# Reading an Interface Through Its Mutants: A Minibinder Against a *Clostridioides difficile* Surface Protein

## The starting design and how it sits

The target is a cell surface protein from *Clostridioides difficile*, and the sequence used here may be one domain of it. The binder is a minibinder of 87 residues. Every structure and every outcome below is computed, and nothing has been measured at the bench.

Target sequence: MVGVSPVPVYAIGGESTLSDYIVSRYRATRIGGVDRYQTNKNVIEKFYNGAKEFYITSGDDLVYALVASPLAKNAPVVLVSNKSDKSILSGASKVTAIGISDKSIIEQCLDAVKK

Starting design: MKLNFDMGNIPKGPNGSYVIFHLKFESEEDLELFREALAELADEYIESDDEDGNIFEYRFTIEGVKSRITITREGDYSAIAVIEVLN

The starting design lays a sheet and a helix against the target. Its Phe34, Ile62, Val65 and Ile69 meet a greasy helical surface that includes target Leu62, Leu66, Val67, Pro70 and Leu71. Its first strand runs past target Ile12 and Thr39, and binder Tyr18 and Ile20 reach target Val9. Each mutant below is built from the best design so far and compared with it.

## p.Pro11Gly and p.Asn15Glu

This mutant changes the end of strand 1 and the loop after it. Predicted binding is essentially unchanged, so the best design so far stays as it is. Pro11 rests on target Phe47, and Gly11, with no side chain, loses that contact. Residue 15 has no steady partner before or after. The modelled pose also shifts, which blurs any residue-by-residue reading.

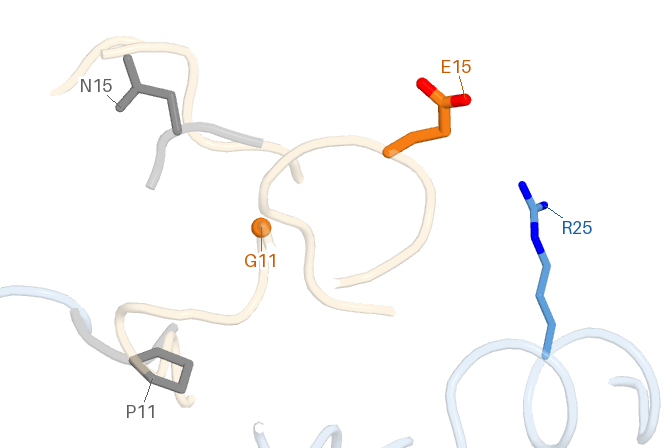
Close-up of p.Pro11Gly and p.Asn15Glu, with the old side chains in gray, the new ones in orange and target Arg25 in blue. Each close-up shows one of several predicted models, with close polar atoms joined by dashes; the discussion ignores those that don't recur across predictions.

## p.Ser17Asn

The mutation sits in the loop before strand 2. It is predicted to be tolerated, with no real gain, and it is not carried forward. Ser17 only grazes target Val7 and Pro8, and Asn17 holds nothing steadily. With so little at stake at this position, a neutral result is unsurprising.

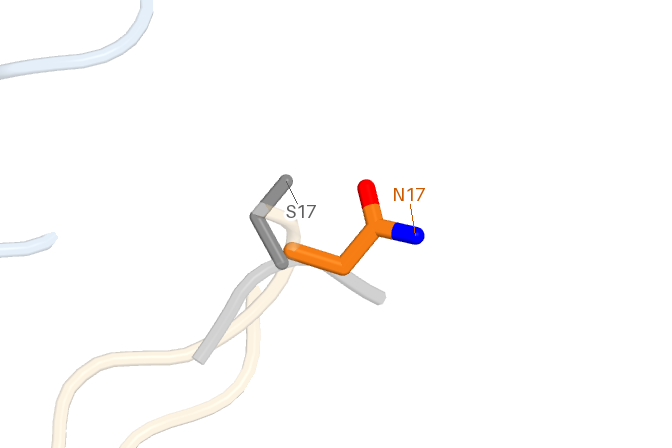
Close-up of p.Ser17Asn, with the old binder laid onto the new pose and no target residue near enough to be drawn.

## p.Phe5Pro and p.Asp6Asn

Both mutations fall in strand 1. The mutant is about as likely to bind as its parent, by the model, and the best design so far is kept. Pro5 retains target Arg36 but loses Leu62 and Ala65. Asp6 has a side-chain hydrogen bond to the backbone of target Gly14, and Asn6 keeps only light touches nearby. The contacts suggest a loss that the prediction does not show.

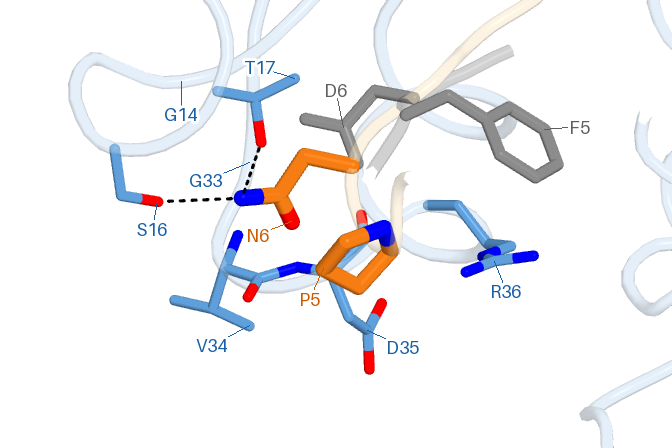
Close-up of p.Phe5Pro and p.Asp6Asn beside target Gly14, Ser16, Thr17, Gly33, Val34, Asp35 and Arg36.

## p.Met7Leu and p.Ile20Ala

Here strand 1 and strand 2 each lose some bulk. The pair is predicted to be tolerated, and neither mutation is kept. Met7 touches target Ala65, Ser69, Val77 and Leu79, while Leu7 holds only Leu79. Ile20 covers target Val9 and Tyr26, and the small Ala20 reaches neither. Again, the contacts do not explain why the prediction stays level.

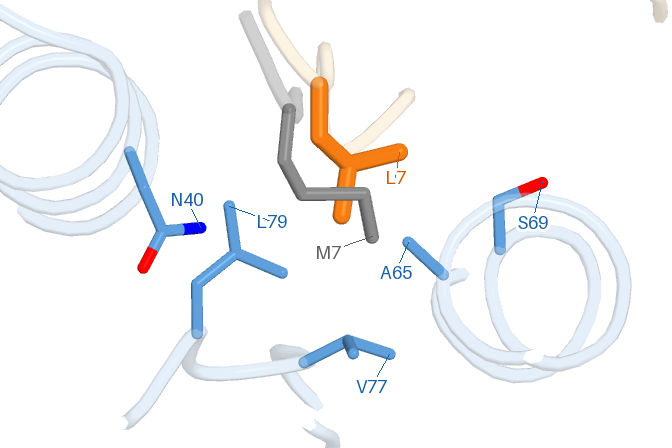
Close-up of p.Met7Leu beside target Asn40, Ala65, Ser69, Val77 and Leu79.

## p.Leu23Trp and p.Ala37Ile

This mutant enlarges one side chain in strand 2 and one in the helix. It is less likely to bind, by the model, and is set aside. Yet Trp23 keeps target Leu62 and adds Leu66, and Ile37 keeps Val63. The listed contacts do not account for the drop. Crowding by the added bulk is one possible reason, and the pair cannot say which residue is at fault.

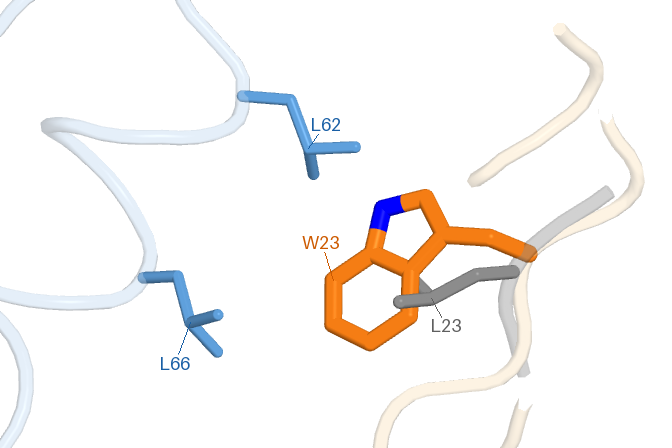
Close-up of p.Leu23Trp beside target Leu62 and Leu66.

## p.Leu41Ala

One helix residue is cut back. The mutation is expected to reduce affinity, and Leu41 stays. Leu41 covers target Tyr64, whereas Ala41 only brushes Val63, and nearby His22 and Ala37 lose contacts too. As the sole change, it can be read directly: the likely cause is lost nonpolar bulk.

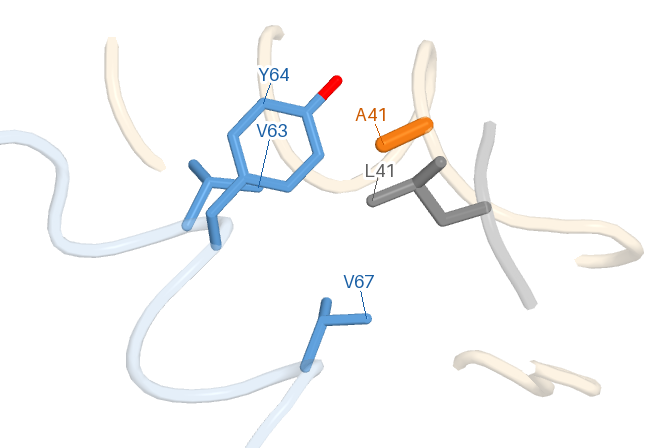
Close-up of p.Leu41Ala beside target Val63, Tyr64 and Val67.

## p.Phe5Leu and p.Ile10Asp

Two strand 1 residues change, one of them from greasy to charged. Predicted binding is neither clearly stronger nor weaker, and the best design so far is retained. Leu5 gives up the side-chain packing of Phe5, though its backbone hydrogen-bonds to target Arg36. Ile10 makes only passing contact in this pose, and so does Asp10, which may be why the charge costs little here.

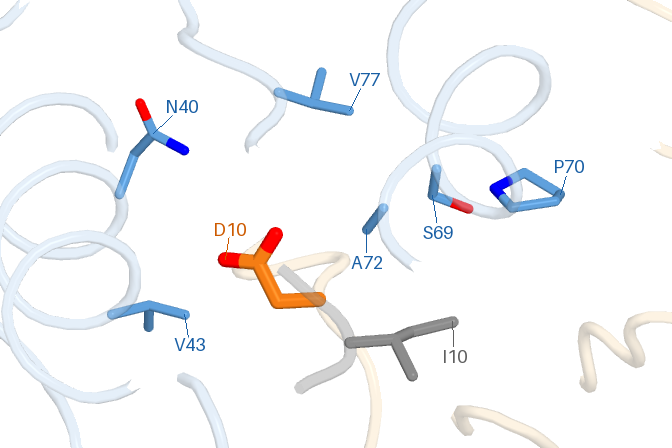
Close-up of p.Ile10Asp beside target Asn40, Val43, Ser69, Pro70, Ala72 and Val77.

## p.Ile10Thr and p.Pro11Leu

The same stretch of strand 1 is altered again. This mutant too is predicted to be tolerated without benefit, and it is not carried forward. Leu11 trades target Phe47 for Val9 and Tyr26, while Thr10 touches its surroundings only lightly. Met7 and Asn9 lose contacts at the same time, so the new packing may simply offset what is lost.

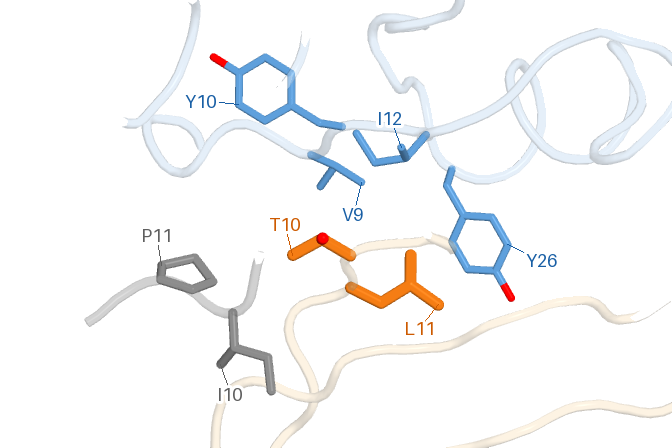
Close-up of p.Ile10Thr and p.Pro11Leu beside target Val9, Tyr10, Ile12 and Tyr26, with the old binder laid onto the new pose.

## p.Asn9Tyr and p.Pro11Val

Both mutations lie in strand 1. Together they are expected to enhance affinity, and the mutant becomes the best design so far. Asn9 hydrogen-bonds through its side chain to the backbone of target Val77. Tyr9 instead packs on Ile12 and pairs with it backbone to backbone, as Val11 does with target Tyr10. This pairing along a target strand may underlie the gain, but the pose shifts and the two mutations are not separated.

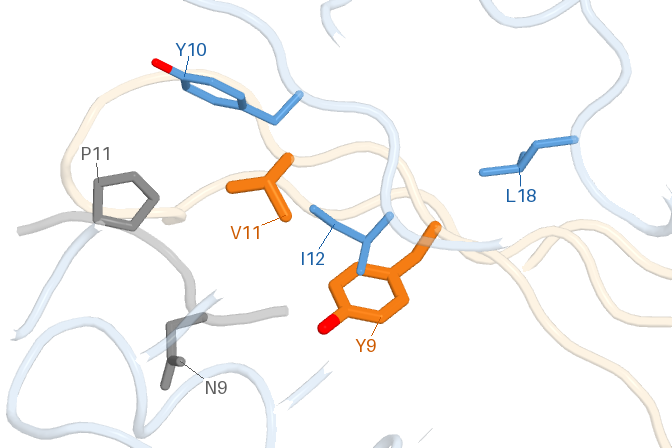
Close-up of p.Asn9Tyr and p.Pro11Val beside target Tyr10, Ile12 and Leu18, with the old binder laid onto the new pose.

## p.Gly8Asp and p.Ile62Ala

A charge enters strand 1 while strand 4 loses a large side chain. The mutant is predicted to be strongly damaging, and both mutations are dropped. Asp8 settles on target Thr17 and Leu18. Ile62 packs against target Val67, Leu71 and Ile98, and Ala62 merely grazes Leu71. The lost nonpolar bulk is a plausible contributor, though Asp8 may share the blame.

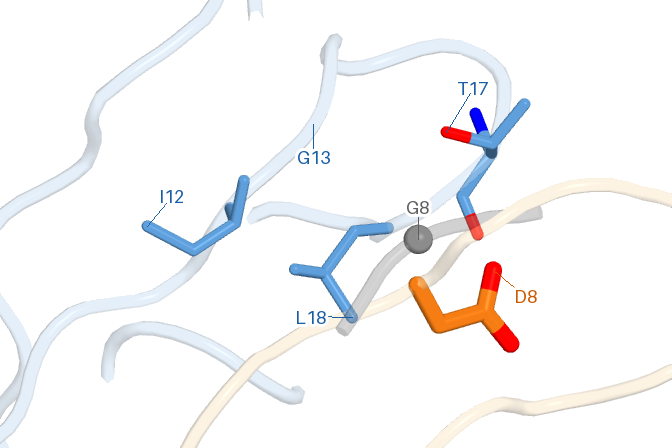
Close-up of p.Gly8Asp beside target Ile12, Gly13, Thr17 and Leu18.

## p.Val19Leu and p.Ile83Val

One greasy side chain grows in strand 2 and another shrinks in strand 6. Predicted binding is much stronger, and both mutations enter the best design so far. Leu19 gains target Ser69, while Val83 keeps Pro70 but releases Leu66. Nearby, Leu3 picks up target Val63 and Met7 picks up Leu66. Better fit across the nonpolar surface is a reasonable guess, but the credit cannot be divided.

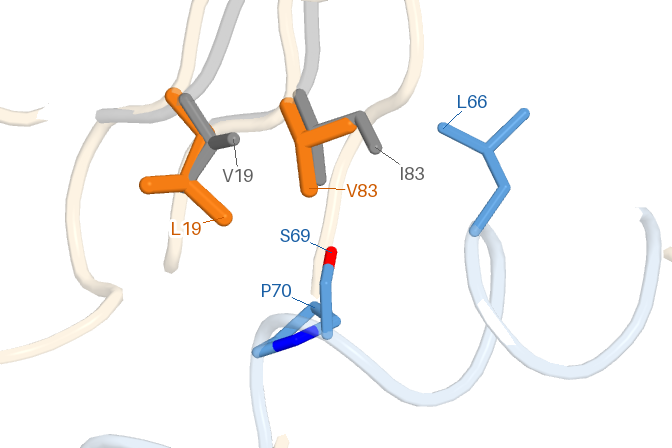
Close-up of p.Val19Leu and p.Ile83Val beside target Leu66, Ser69 and Pro70.

## p.Lys12Glu

This single mutation reverses a charge at the end of strand 1. It is predicted to boost binding, and Glu12 joins the best design so far. Lys12 packs on target Val9, while Glu12 only skims Val7, Pro8 and Val9. The gain belongs to this mutation, but the contacts do not explain it. Leu19 also loses Ser69 here, so that contact does not seem essential.

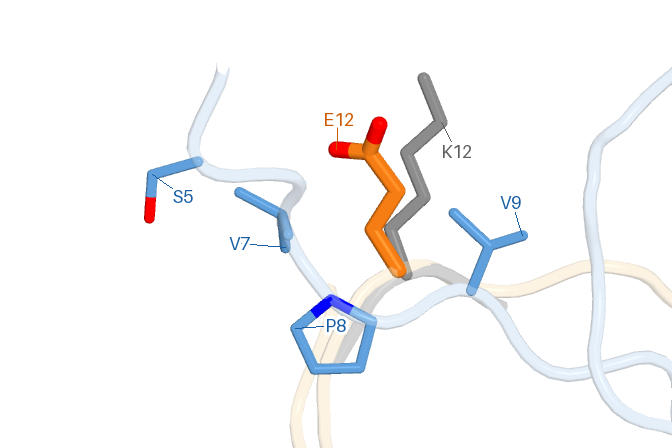
Close-up of p.Lys12Glu beside target Ser5, Val7, Pro8 and Val9.

## p.Ile69Val

A strand 5 side chain becomes slightly smaller. The change is predicted to be tolerated, and Ile69 is kept. Ile69 leans on target Val67, and Val69 moves to Leu66, while binder Leu23 and Val83 also gain Leu66. One nonpolar contact replaces another, which fits a level result.

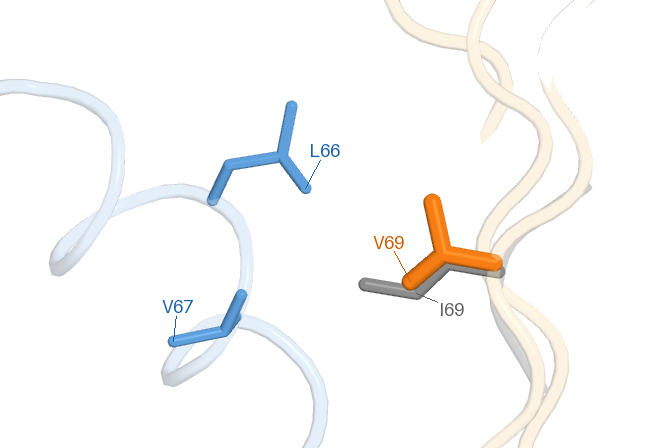
Close-up of p.Ile69Val beside target Leu66 and Val67.

## p.Phe60Leu

An aromatic residue in strand 4 gives way to an aliphatic one. Predicted binding holds steady, and the best design so far is unchanged. Phe60 and Leu60 both pack on target Val67, so a greasy side chain appears to be enough here, with no special need for an aromatic ring.

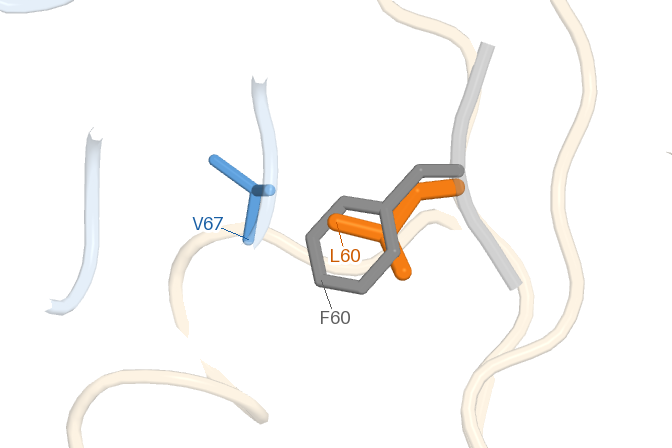
Close-up of p.Phe60Leu beside target Val67.

## p.Met7Glu and p.Pro14Phe

Strand 1 takes on a negative charge, and the following loop gains a ring. The mutant is expected to reduce affinity and is not kept. Met7 nestles against target Leu62, Ala65 and Leu66. Glu7 gives these up for a salt bridge with Arg36, which Asp6 loses, so the charge pairing is moved more than added. Phe14 stays on Phe47, as Pro14 does. Lost nonpolar packing at residue 7 is the likelier cause, though not isolated.

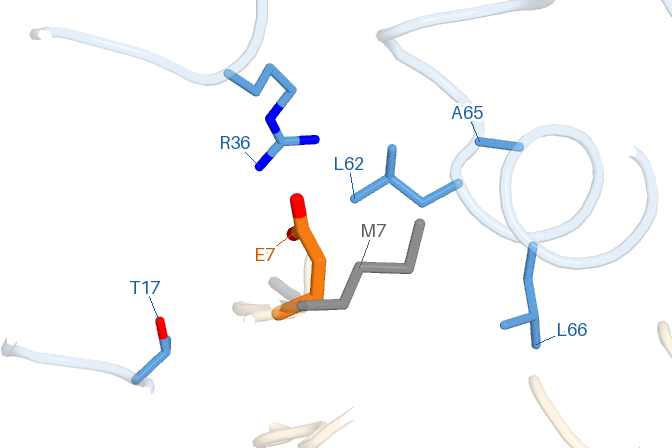
Close-up of p.Met7Glu beside target Thr17, Arg36, Leu62, Ala65 and Leu66.

## p.Phe34Tyr and p.Ile69Thr

Two greasy positions, in the helix and in strand 5, become more polar. The mutant is less likely to bind, by the model, and the best design so far stands. Tyr34 keeps target Val63 and gains a side-chain hydrogen bond to the backbone of Leu62, but loses Leu66. Thr69 swaps Val67 for Leu66, as the tolerated Val69 does. Added polarity at a nonpolar surface may be the cost, with the share of each mutation unknown.

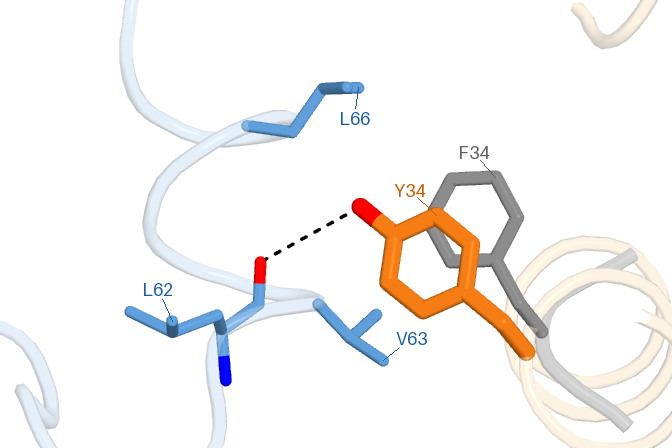
Close-up of p.Phe34Tyr beside target Leu62, Val63 and Leu66.

## p.Ser67Arg

A small strand 5 residue becomes long and positively charged. The mutation is predicted to be severely damaging, and Ser67 remains. Both Ser67 and Arg67 contact target Pro70, but with Arg67 neighboring Phe34, Ile62 and Val65 each lose a contact. A bulky charge probably disturbs the greasy packing around it.

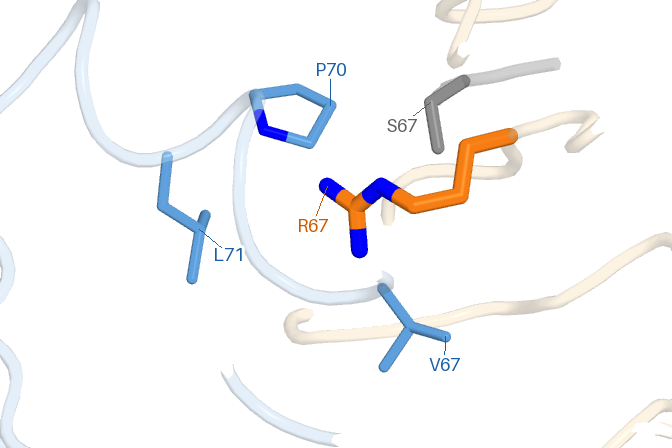
Close-up of p.Ser67Arg beside target Val67, Pro70 and Leu71.

## The final design

The overall best is the design carrying p.Asn9Tyr, p.Pro11Val, p.Lys12Glu, p.Val19Leu and p.Ile83Val. Its predicted binding is far stronger than that of the starting design.

Final design: MKLNFDMGYIVEGPNGSYLIFHLKFESEEDLELFREALAELADEYIESDDEDGNIFEYRFTIEGVKSRITITREGDYSAIAVVEVLN

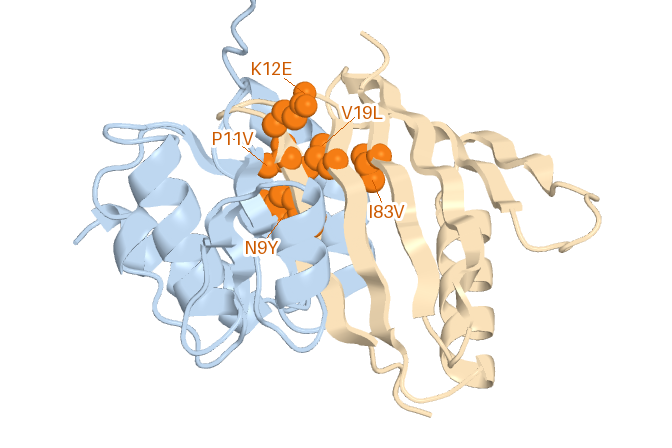
The whole final complex, with the target in pale blue, the binder in pale orange and the side chains that differ from the start as orange spheres.

## What this target wants from a binder

The predictions favor a broad nonpolar face against target Leu62, Val63, Leu66, Val67, Pro70 and Leu71. Binder Phe34, Leu41, Phe60, Ile62, Val65, Ile69 and Val83 carry much of it. Leu41 needs its bulk, residue 60 accepts Phe or Leu, and residue 69 accepts Ile or Val. Residue 67 favors a small side chain such as Ser over Arg. Val65 is never mutated, so its role rests on contacts alone.

Strand 1 favors Tyr9 with Val11, tested only as a pair, alongside target Tyr10 and Ile12. Glu12 is favored over Lys12, for reasons the contacts leave open. Leu19 with Val83 is also favored, again only as a pair. At residue 7, Met is the safer choice over Glu, although Glu7 is tested only beside Phe14.

What to avoid, by these predictions, is trimming Leu41 or placing a large charge at residue 67. Caution also applies to Asp8 with Ala62, Trp23 with Ile37, and Tyr34 with Thr69, where the harmful partner is unresolved. Contacts alone are an imperfect guide: several mutants lose them and are still predicted to bind about as well.